An arginine projecting from a helix, with a histidine beside it and another one turn away, was the most distinctive residue of the binding site on the target, an anti-sigma factor antagonist from Micromonospora. The binder was a 70-residue miniprotein that met this site with two helices. All structures and changes in binding were computed, and none was measured.

Target sequence: MTQGSSSSPVGGRRSEAGELTIEAVRRGSWVRLRLRGEVDVATAGLVYDEVLAALRSVTVRHVELDLAGLTFIDSAGMRTLVACHRAVHVRGGTLTVISIPPSVRRQLFAAGLLGLLAGTSDVATLPDPAASQTDSPGACAAAEVSRAR

Starting binder sequence: SEEAKQAELAQLATGISNTRVMIDLLGDLVEITEAEGNNPALLEEYKAAYEELKRLKKGHTARYKAVANA

Folding the sequences together gives this model.
């Protein structure tokens, strides 16, 4: 199988731009993109690129943006989240954001985007790939919880 | 206190600015999606978001005025 994408096996990969890291994990028709750091005019393009990369697989139907590690988002980042939502939905899929830190949640709520973006955030929970780090302490007592607090 | 008042005004001003930006974006998306005519469910999502944004901006503006006059 190519190094690009295709392949059916579940795998994780990591992308970086500026102060943003994105880890992608796929299980079947689901892809979770874990964002860590800042999403602004300089980094928002990486988010969009990773969503498009996930959509290159015709079997991907659901994209989750896990914002637990997000420390900053501005209006450029929020516009990009809407663009990602559109890109997924025009192809018949669903995009939701999950594990939203309180400050980011307030920003999305104040911008009127929470309902659009967080509508089905608990439909499914993707497993962490080998727990790339020990998230054990109090973070993941339950299997389905990616508790970003 | 004056410090708390100024902090709230700053947050409200940010909310007003963000909702204005998103209203413009969602308005464009409603027009585009309606013109394409091939995704009525998405059109309804954008319309609902657009109306919620207008309501929120009005609320932020009203709160800003109330706090500024306190």
């Amino acid at each position: 199988m190519t190094q690009g994408s295709s392949s059916s096996p579940v795998g994780g990969r990591r992308s970086e731009a500026g102060e943003l890291t994105i880890e992608a994990v796929r299980r079947g028709s689901w892809v979770r993109l874990r964002l860590r750091g800042e999403v602004d005019v300089a980094t928002a393009g990486l988010v969009y690129d990773e969503v498009l990369a996930a959509l290159r697989s015709v079997t991907v139907r659901h994209v989750e943006l896990d914002l637990a590690g997000l420390t900053f988002i501005d209006s450029a980042g929020m516009r990009t989240l809407v663009a990602c939502h559109r890109a997924v939905h025009v192809r018949g899929g669903t995009l939701t954001v999950i594990s939203i830190p309180p400050s980011v949640r307030r920003q999305l709520f104040a911008a009127g985007l929470l309902g659009l973006l967080a509508g089905t955030s608990d439909v499914a929970t993707l497993p962490d790939p080998a727990a790339s780090q020990t998230d054990s302490p109090g973070a993941c007592a339950a299997a389905e919880v990616s508790r970003a607090r | 206190s004056e410090e708390a008042k100024q902090a709230e005004l700053a947050q409200l001003a940010t909310g007003i600015s963000n909702t204005r930006v998103m209203i413009d974006l969602l308005g464009d998306l409603v027009e585009i999606t309606e013109a394409e005519g091939n995704n009525p469910a998405l059109l309804e999502e954008y319309k609902a978001a657009y109306e919620e944004l207008k309501r929120l901006k009005k609320g932020h503006t009203a709160r800003y005025k109330a706090v500024a006059n306190a």

The arginine, target R86, initially lay against binder L29 and Y46. The binder's first helix also covered target M78, R79, V82, A111 and L113, while its second met H85, H89 and the stretch from A110 to G112. Each trial edited the best design so far, called the reference.

## Trial 1: Position 46

Against the starting reference, Y to H at position 46 lost on predicted binding. The tyrosine had rested against target R86, whereas the histidine variant could not be placed reliably on the target. The smaller ring may have offered too little surface to the arginine.

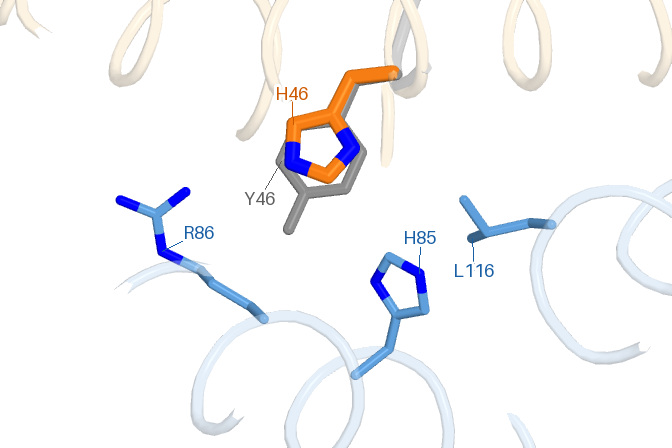
Y to H at position 46, overlaid on the earlier pose, with the old side chain gray, the new one orange and target H85, R86 and L116 blue. The close-ups each come from a single predicted structure, whose polar contacts are dashed; a bond that most other predictions lack is treated as absent in the text.

## Trial 2: Position 45

For the variant with E to Q at position 45, predicted affinity improved greatly, and it became the reference. Both side chains hydrogen-bonded to target H85. New hydrogen bonds appeared elsewhere, from binder N39 to the backbone of target H89 and from binder Y46 to target R86, so the benefit may have been indirect.

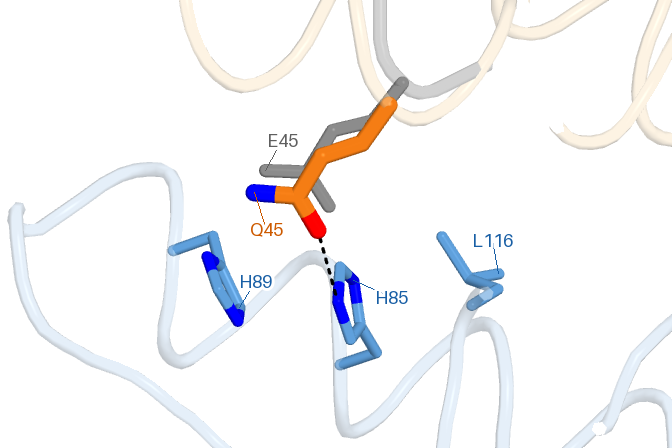
E to Q at position 45, with target H85, H89 and L116.

## Trial 3: Position 29

The next edit, L to F at position 29, worsened modelled binding. Leucine had contacted target R86, and phenylalanine reached V82 and A83 as well. However, the binder moved, and although its Y46 gained a hydrogen bond to target H85, its Q45 lost one, and its T33 and Y46 lost theirs to R86. The added bulk apparently disturbed the surrounding polar network.

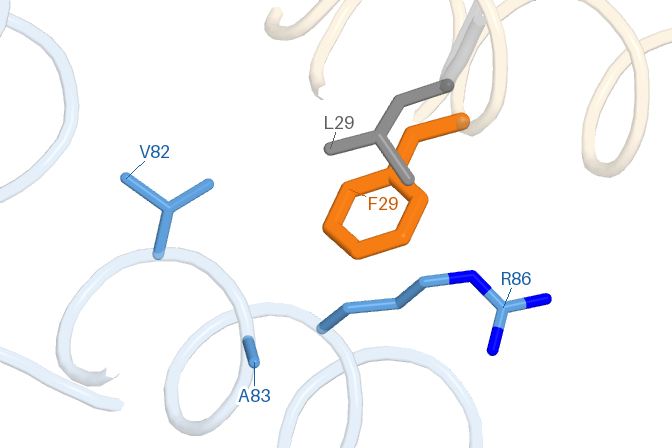
L to F at position 29, with target V82, A83 and R86.

## Trial 4: Position 36

Against the reference, E to M at position 36 lost heavily on predicted binding. The glutamate had formed a salt bridge with target R86, which neutral methionine could not supply, and no dependable bound arrangement emerged. Pairing the arginine's charge therefore seemed important.

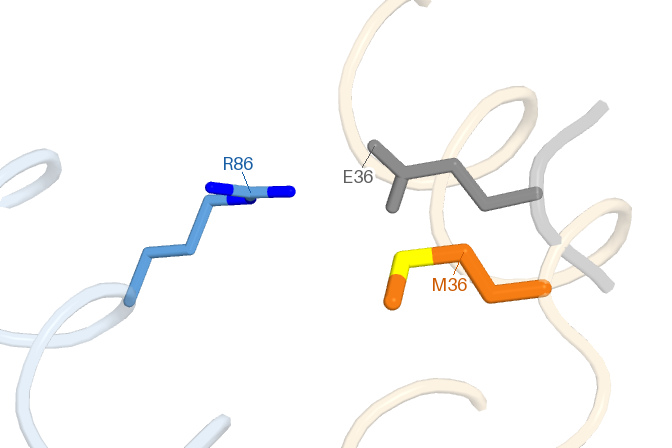
E to M at position 36, with target R86.

## Trial 5: Position 60

With H to Y at position 60, computed affinity improved, and the edit was carried forward. In the reference, histidine only grazed target A110, whereas tyrosine hydrogen-bonded to its backbone. The longer side chain probably brought a donor within easier reach.

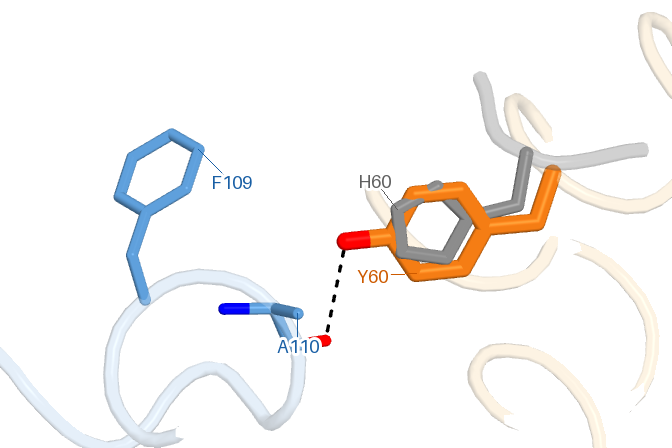
H to Y at position 60, with target F109 and A110.

## Trial 6: Position 22

Changing M to D at position 22 sharply worsened predicted binding. Methionine had nestled against target M78 and L113, and the aspartate variant found no convincing placement. A short, charged side chain would cover these hydrophobic residues poorly and be costly to withdraw from water.

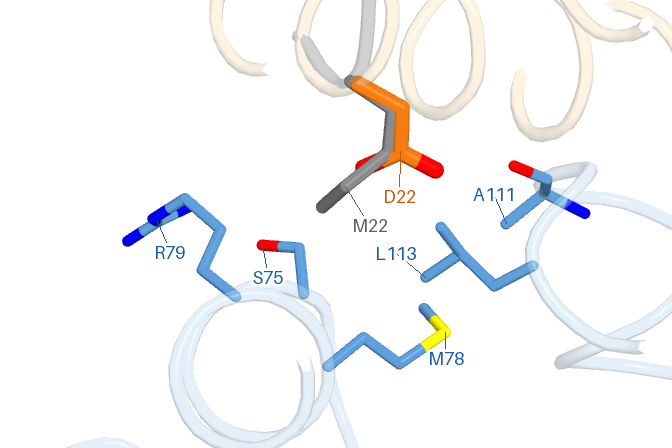
M to D at position 22, overlaid on the earlier pose, with target M78, R79 and L113.

## Trial 7: Positions 15 and 53

Against the reference, G to W at position 15 together with L to S at position 53 won by a wide margin on predicted binding, and both were kept. Glycine had made no lasting contact, while tryptophan lay against target R106 and A110. At position 53, leucine's packing against target G112 gave way to a hydrogen bond from serine to the A111 backbone.

The binder also resettled, bringing its N18, V21 and E52 against target M78, R79 and G112, respectively. Added aromatic surface and a closer fit beside the target loop were both plausible causes, but the trial did not separate them.

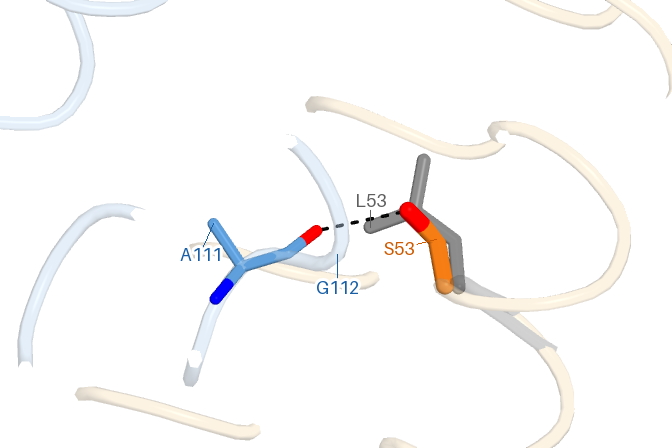
L to S at position 53, with the old binder overlaid on the new pose beside target A111 and G112.

## Trial 8: Positions 25 and 33

For the variant with L to R at position 25 and T to Y at position 33, predicted affinity declined. Leucine had covered target R79 and V82, whereas arginine put positive charge near target R79 and R86. Tyrosine preserved threonine's hydrogen bond to R86, but the binder shifted, its E36 salt bridge broke and its Y46 bonded to target H85 in place of R86. Charge repulsion was a likely cause, although the larger residue at position 33 may have contributed.

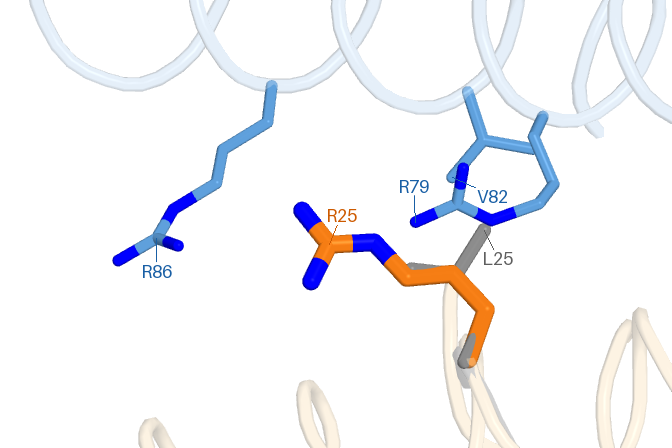
L to R at position 25, with target R79, V82 and R86.

## Trial 9: Position 56

The edit L to I at position 56 worsened computed binding. Both isomers contacted target A110, but the binder moved and its Y60 lost the hydrogen bond to that residue's backbone. Binder T19 gained such a bond while giving up its packing against target A111. Branching closer to the main chain may have altered how the helix sat.

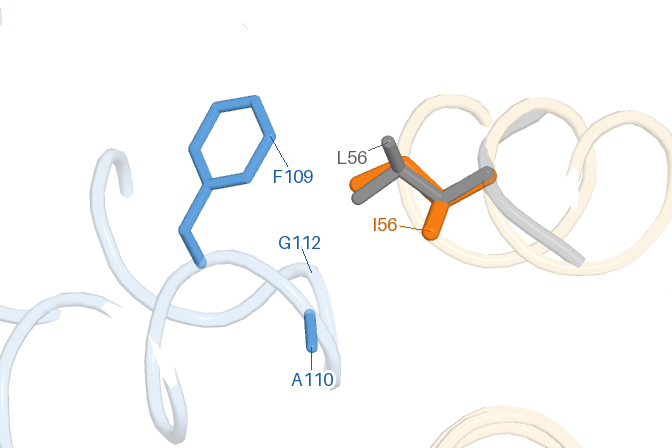
L to I at position 56, with the old binder overlaid on the new pose beside target F109, A110 and G112.

## Trial 10: Position 63

Against the reference, R to L at position 63 roughly tied on predicted binding and was not kept. Although the pose changed, neither side chain held a persistent contact with the target, consistent with a position outside the interface.

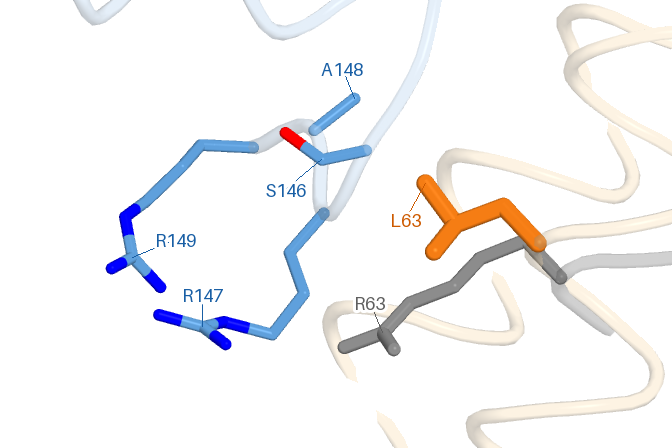
R to L at position 63, with target S146 to R149.

## Trial 11: Position 45

With Q to E at position 45, predicted affinity held steady, and the reference retained glutamine. By this stage, glutamine only brushed target H85, H89, L116 and T120, while glutamate hydrogen-bonded to H85 in a shifted pose. The large advantage of glutamine in trial 2 thus seemed to depend on the rest of the binder, in a way the contacts did not fully explain.

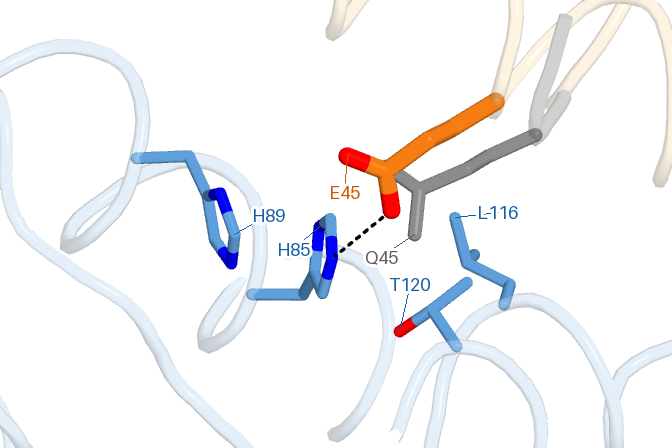
Q to E at position 45, with target H85, H89, L116 and T120.

## Trial 12: Position 11

Changing Q to L at position 11 left modelled binding about the same, and the reference stood. Glutamine had no regular partner, whereas leucine reached target A141, outside the main site. The binder shifted and its Y46 lost the hydrogen bond to target R86, perhaps offsetting any gain.

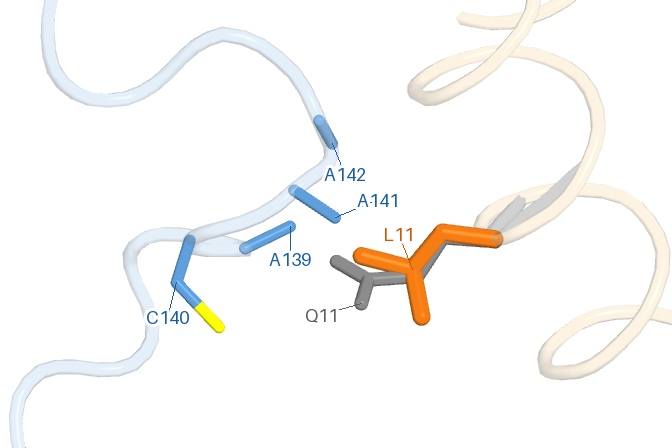
Q to L at position 11, with the old binder overlaid on the new pose beside target A139 to A142.

## Trial 13: Position 42

Against the reference, L to F at position 42 lost on predicted binding. Phenylalanine kept leucine's contact with target H89 and added H85. As the binder moved, its Y46 engaged H85, and both its T33 and Y46 lost their hydrogen bonds to target R86. As in trial 3, extra aromatic contact appeared to come at the expense of the bonds around the arginine.

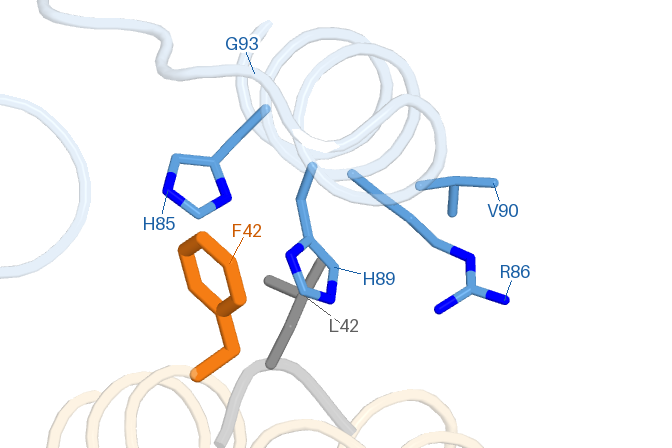
L to F at position 42, with target H85, R86 and H89.

## Trial 14: Position 53

For the variant with S to A at position 53, computed affinity was about unchanged, and serine stayed. Alanine lacked serine's hydrogen bond to the target A111 backbone and only skimmed A111 and G112. In the altered pose, binder M22 also left target M78. The tie suggested that the hydrogen bond was dispensable and that a small side chain sufficed.

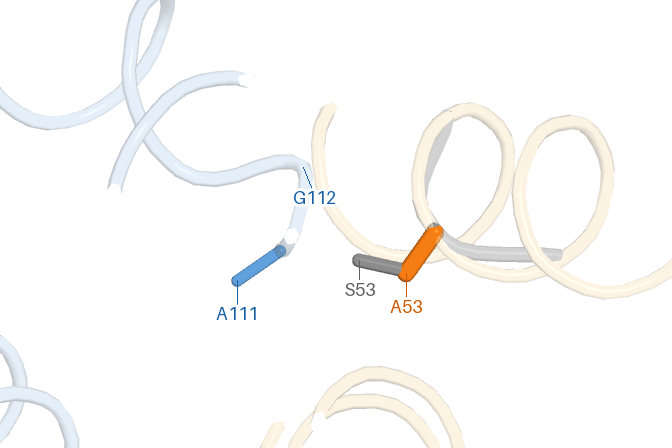
S to A at position 53, with the old binder overlaid on the new pose beside target A111 and G112.

## Trial 15: Position 63

The edit R to K at position 63 made little difference to predicted binding and was not adopted. Neither residue engaged the target consistently. The binder shifted and its Y46 lost the hydrogen bond to target R86, so, as in trial 12, losing that bond alone appeared tolerable.

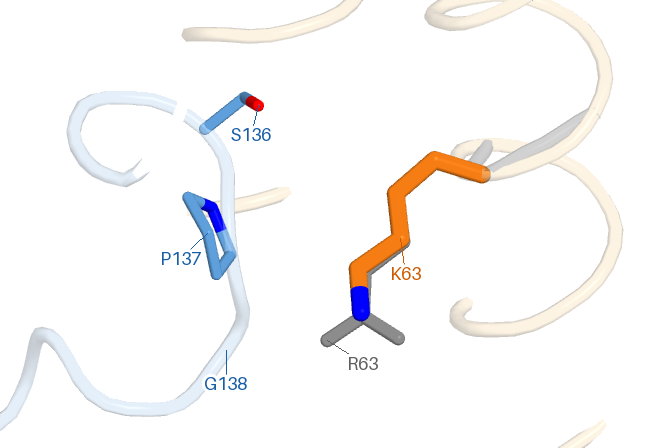
R to K at position 63, with the old binder overlaid on the new pose beside target S136, P137 and G138.

## Trial 16: Positions 15 and 19

Against the reference, W to Q at position 15 with T to F at position 19 lost by a wide margin on predicted binding. Tryptophan had covered target R106 and A110, while glutamine found no stable partner. Phenylalanine touched both A110 and A111, where threonine had met only A111. The binder moved, separating its N18 from target M78 and breaking the hydrogen bond from its Y60 to A110. Loss of the indole, crowding by the new ring or both could have been responsible.

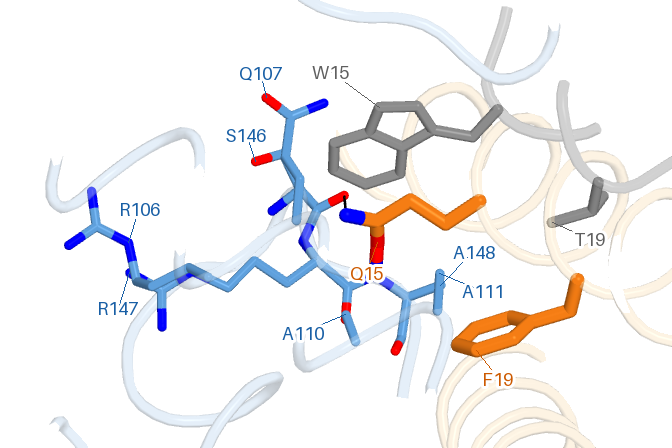
W to Q at position 15 and T to F at position 19, with target R106, Q107, A110 and A111.

## Trial 17: Positions 52 and 53

With E to Q at position 52 and S to R at position 53, predicted affinity declined steeply. Glutamate had rested on target G112 and serine had bonded to the A111 backbone, but the variant yielded no trustworthy complex. Arginine may have been too large so near the target's main chain, although its effect could not be separated from the loss of charge at position 52.

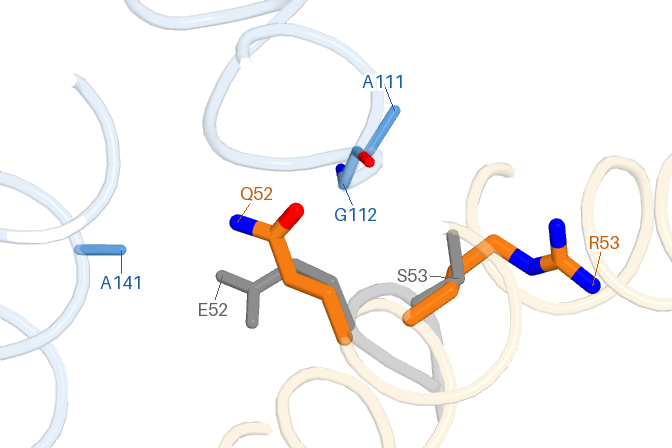
E to Q at position 52 and S to R at position 53, overlaid on the earlier pose, with target A111, G112 and A141.

## The final design and the target's preferences

The best design overall came from trial 7 and was predicted to bind far better than the start. It carried G to W at position 15, E to Q at position 45, L to S at position 53 and H to Y at position 60.

Final binder sequence: SEEAKQAELAQLATWISNTRVMIDLLGDLVEITEAEGNNPALLEQYKAAYEESKRLKKGYTARYKAVANA

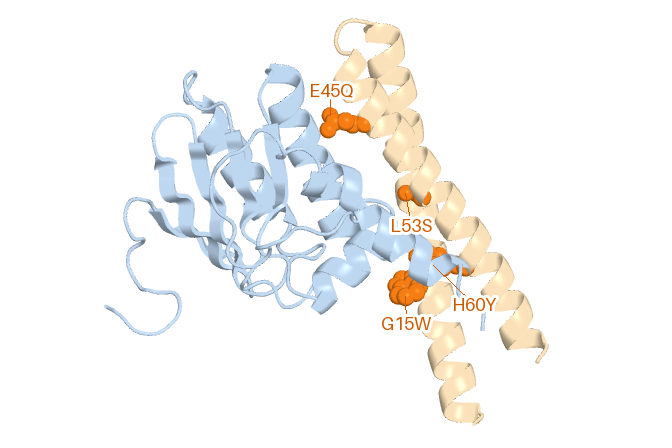
The final complex, with the target pale blue, the binder pale orange and side chains that differed from the start as orange spheres.

Around target R86, the predictions favored a binder with glutamate at position 36, tyrosine at 46 and a hydrogen-bonding residue such as threonine at 33. Leucine was preferred to phenylalanine at the flanking positions 29 and 42. Over target M78, R79, V82 and L113, the favored designs kept hydrophobic side chains at binder positions 22 and 25.

Near target A110, the predictions favored leucine at binder position 56, tyrosine at 60, and tryptophan at 15 combined with a small residue at 53. Positions 11 and 63 tolerated the edits tried, and position 45 accepted either glutamine or glutamate in the final design. The predictions argued against charge at position 22, removal of the acid at 36 and extra bulk at 29 or 42. Less certainly, because those edits came in pairs, they also disfavored arginine at 25 or 53 and phenylalanine at 19.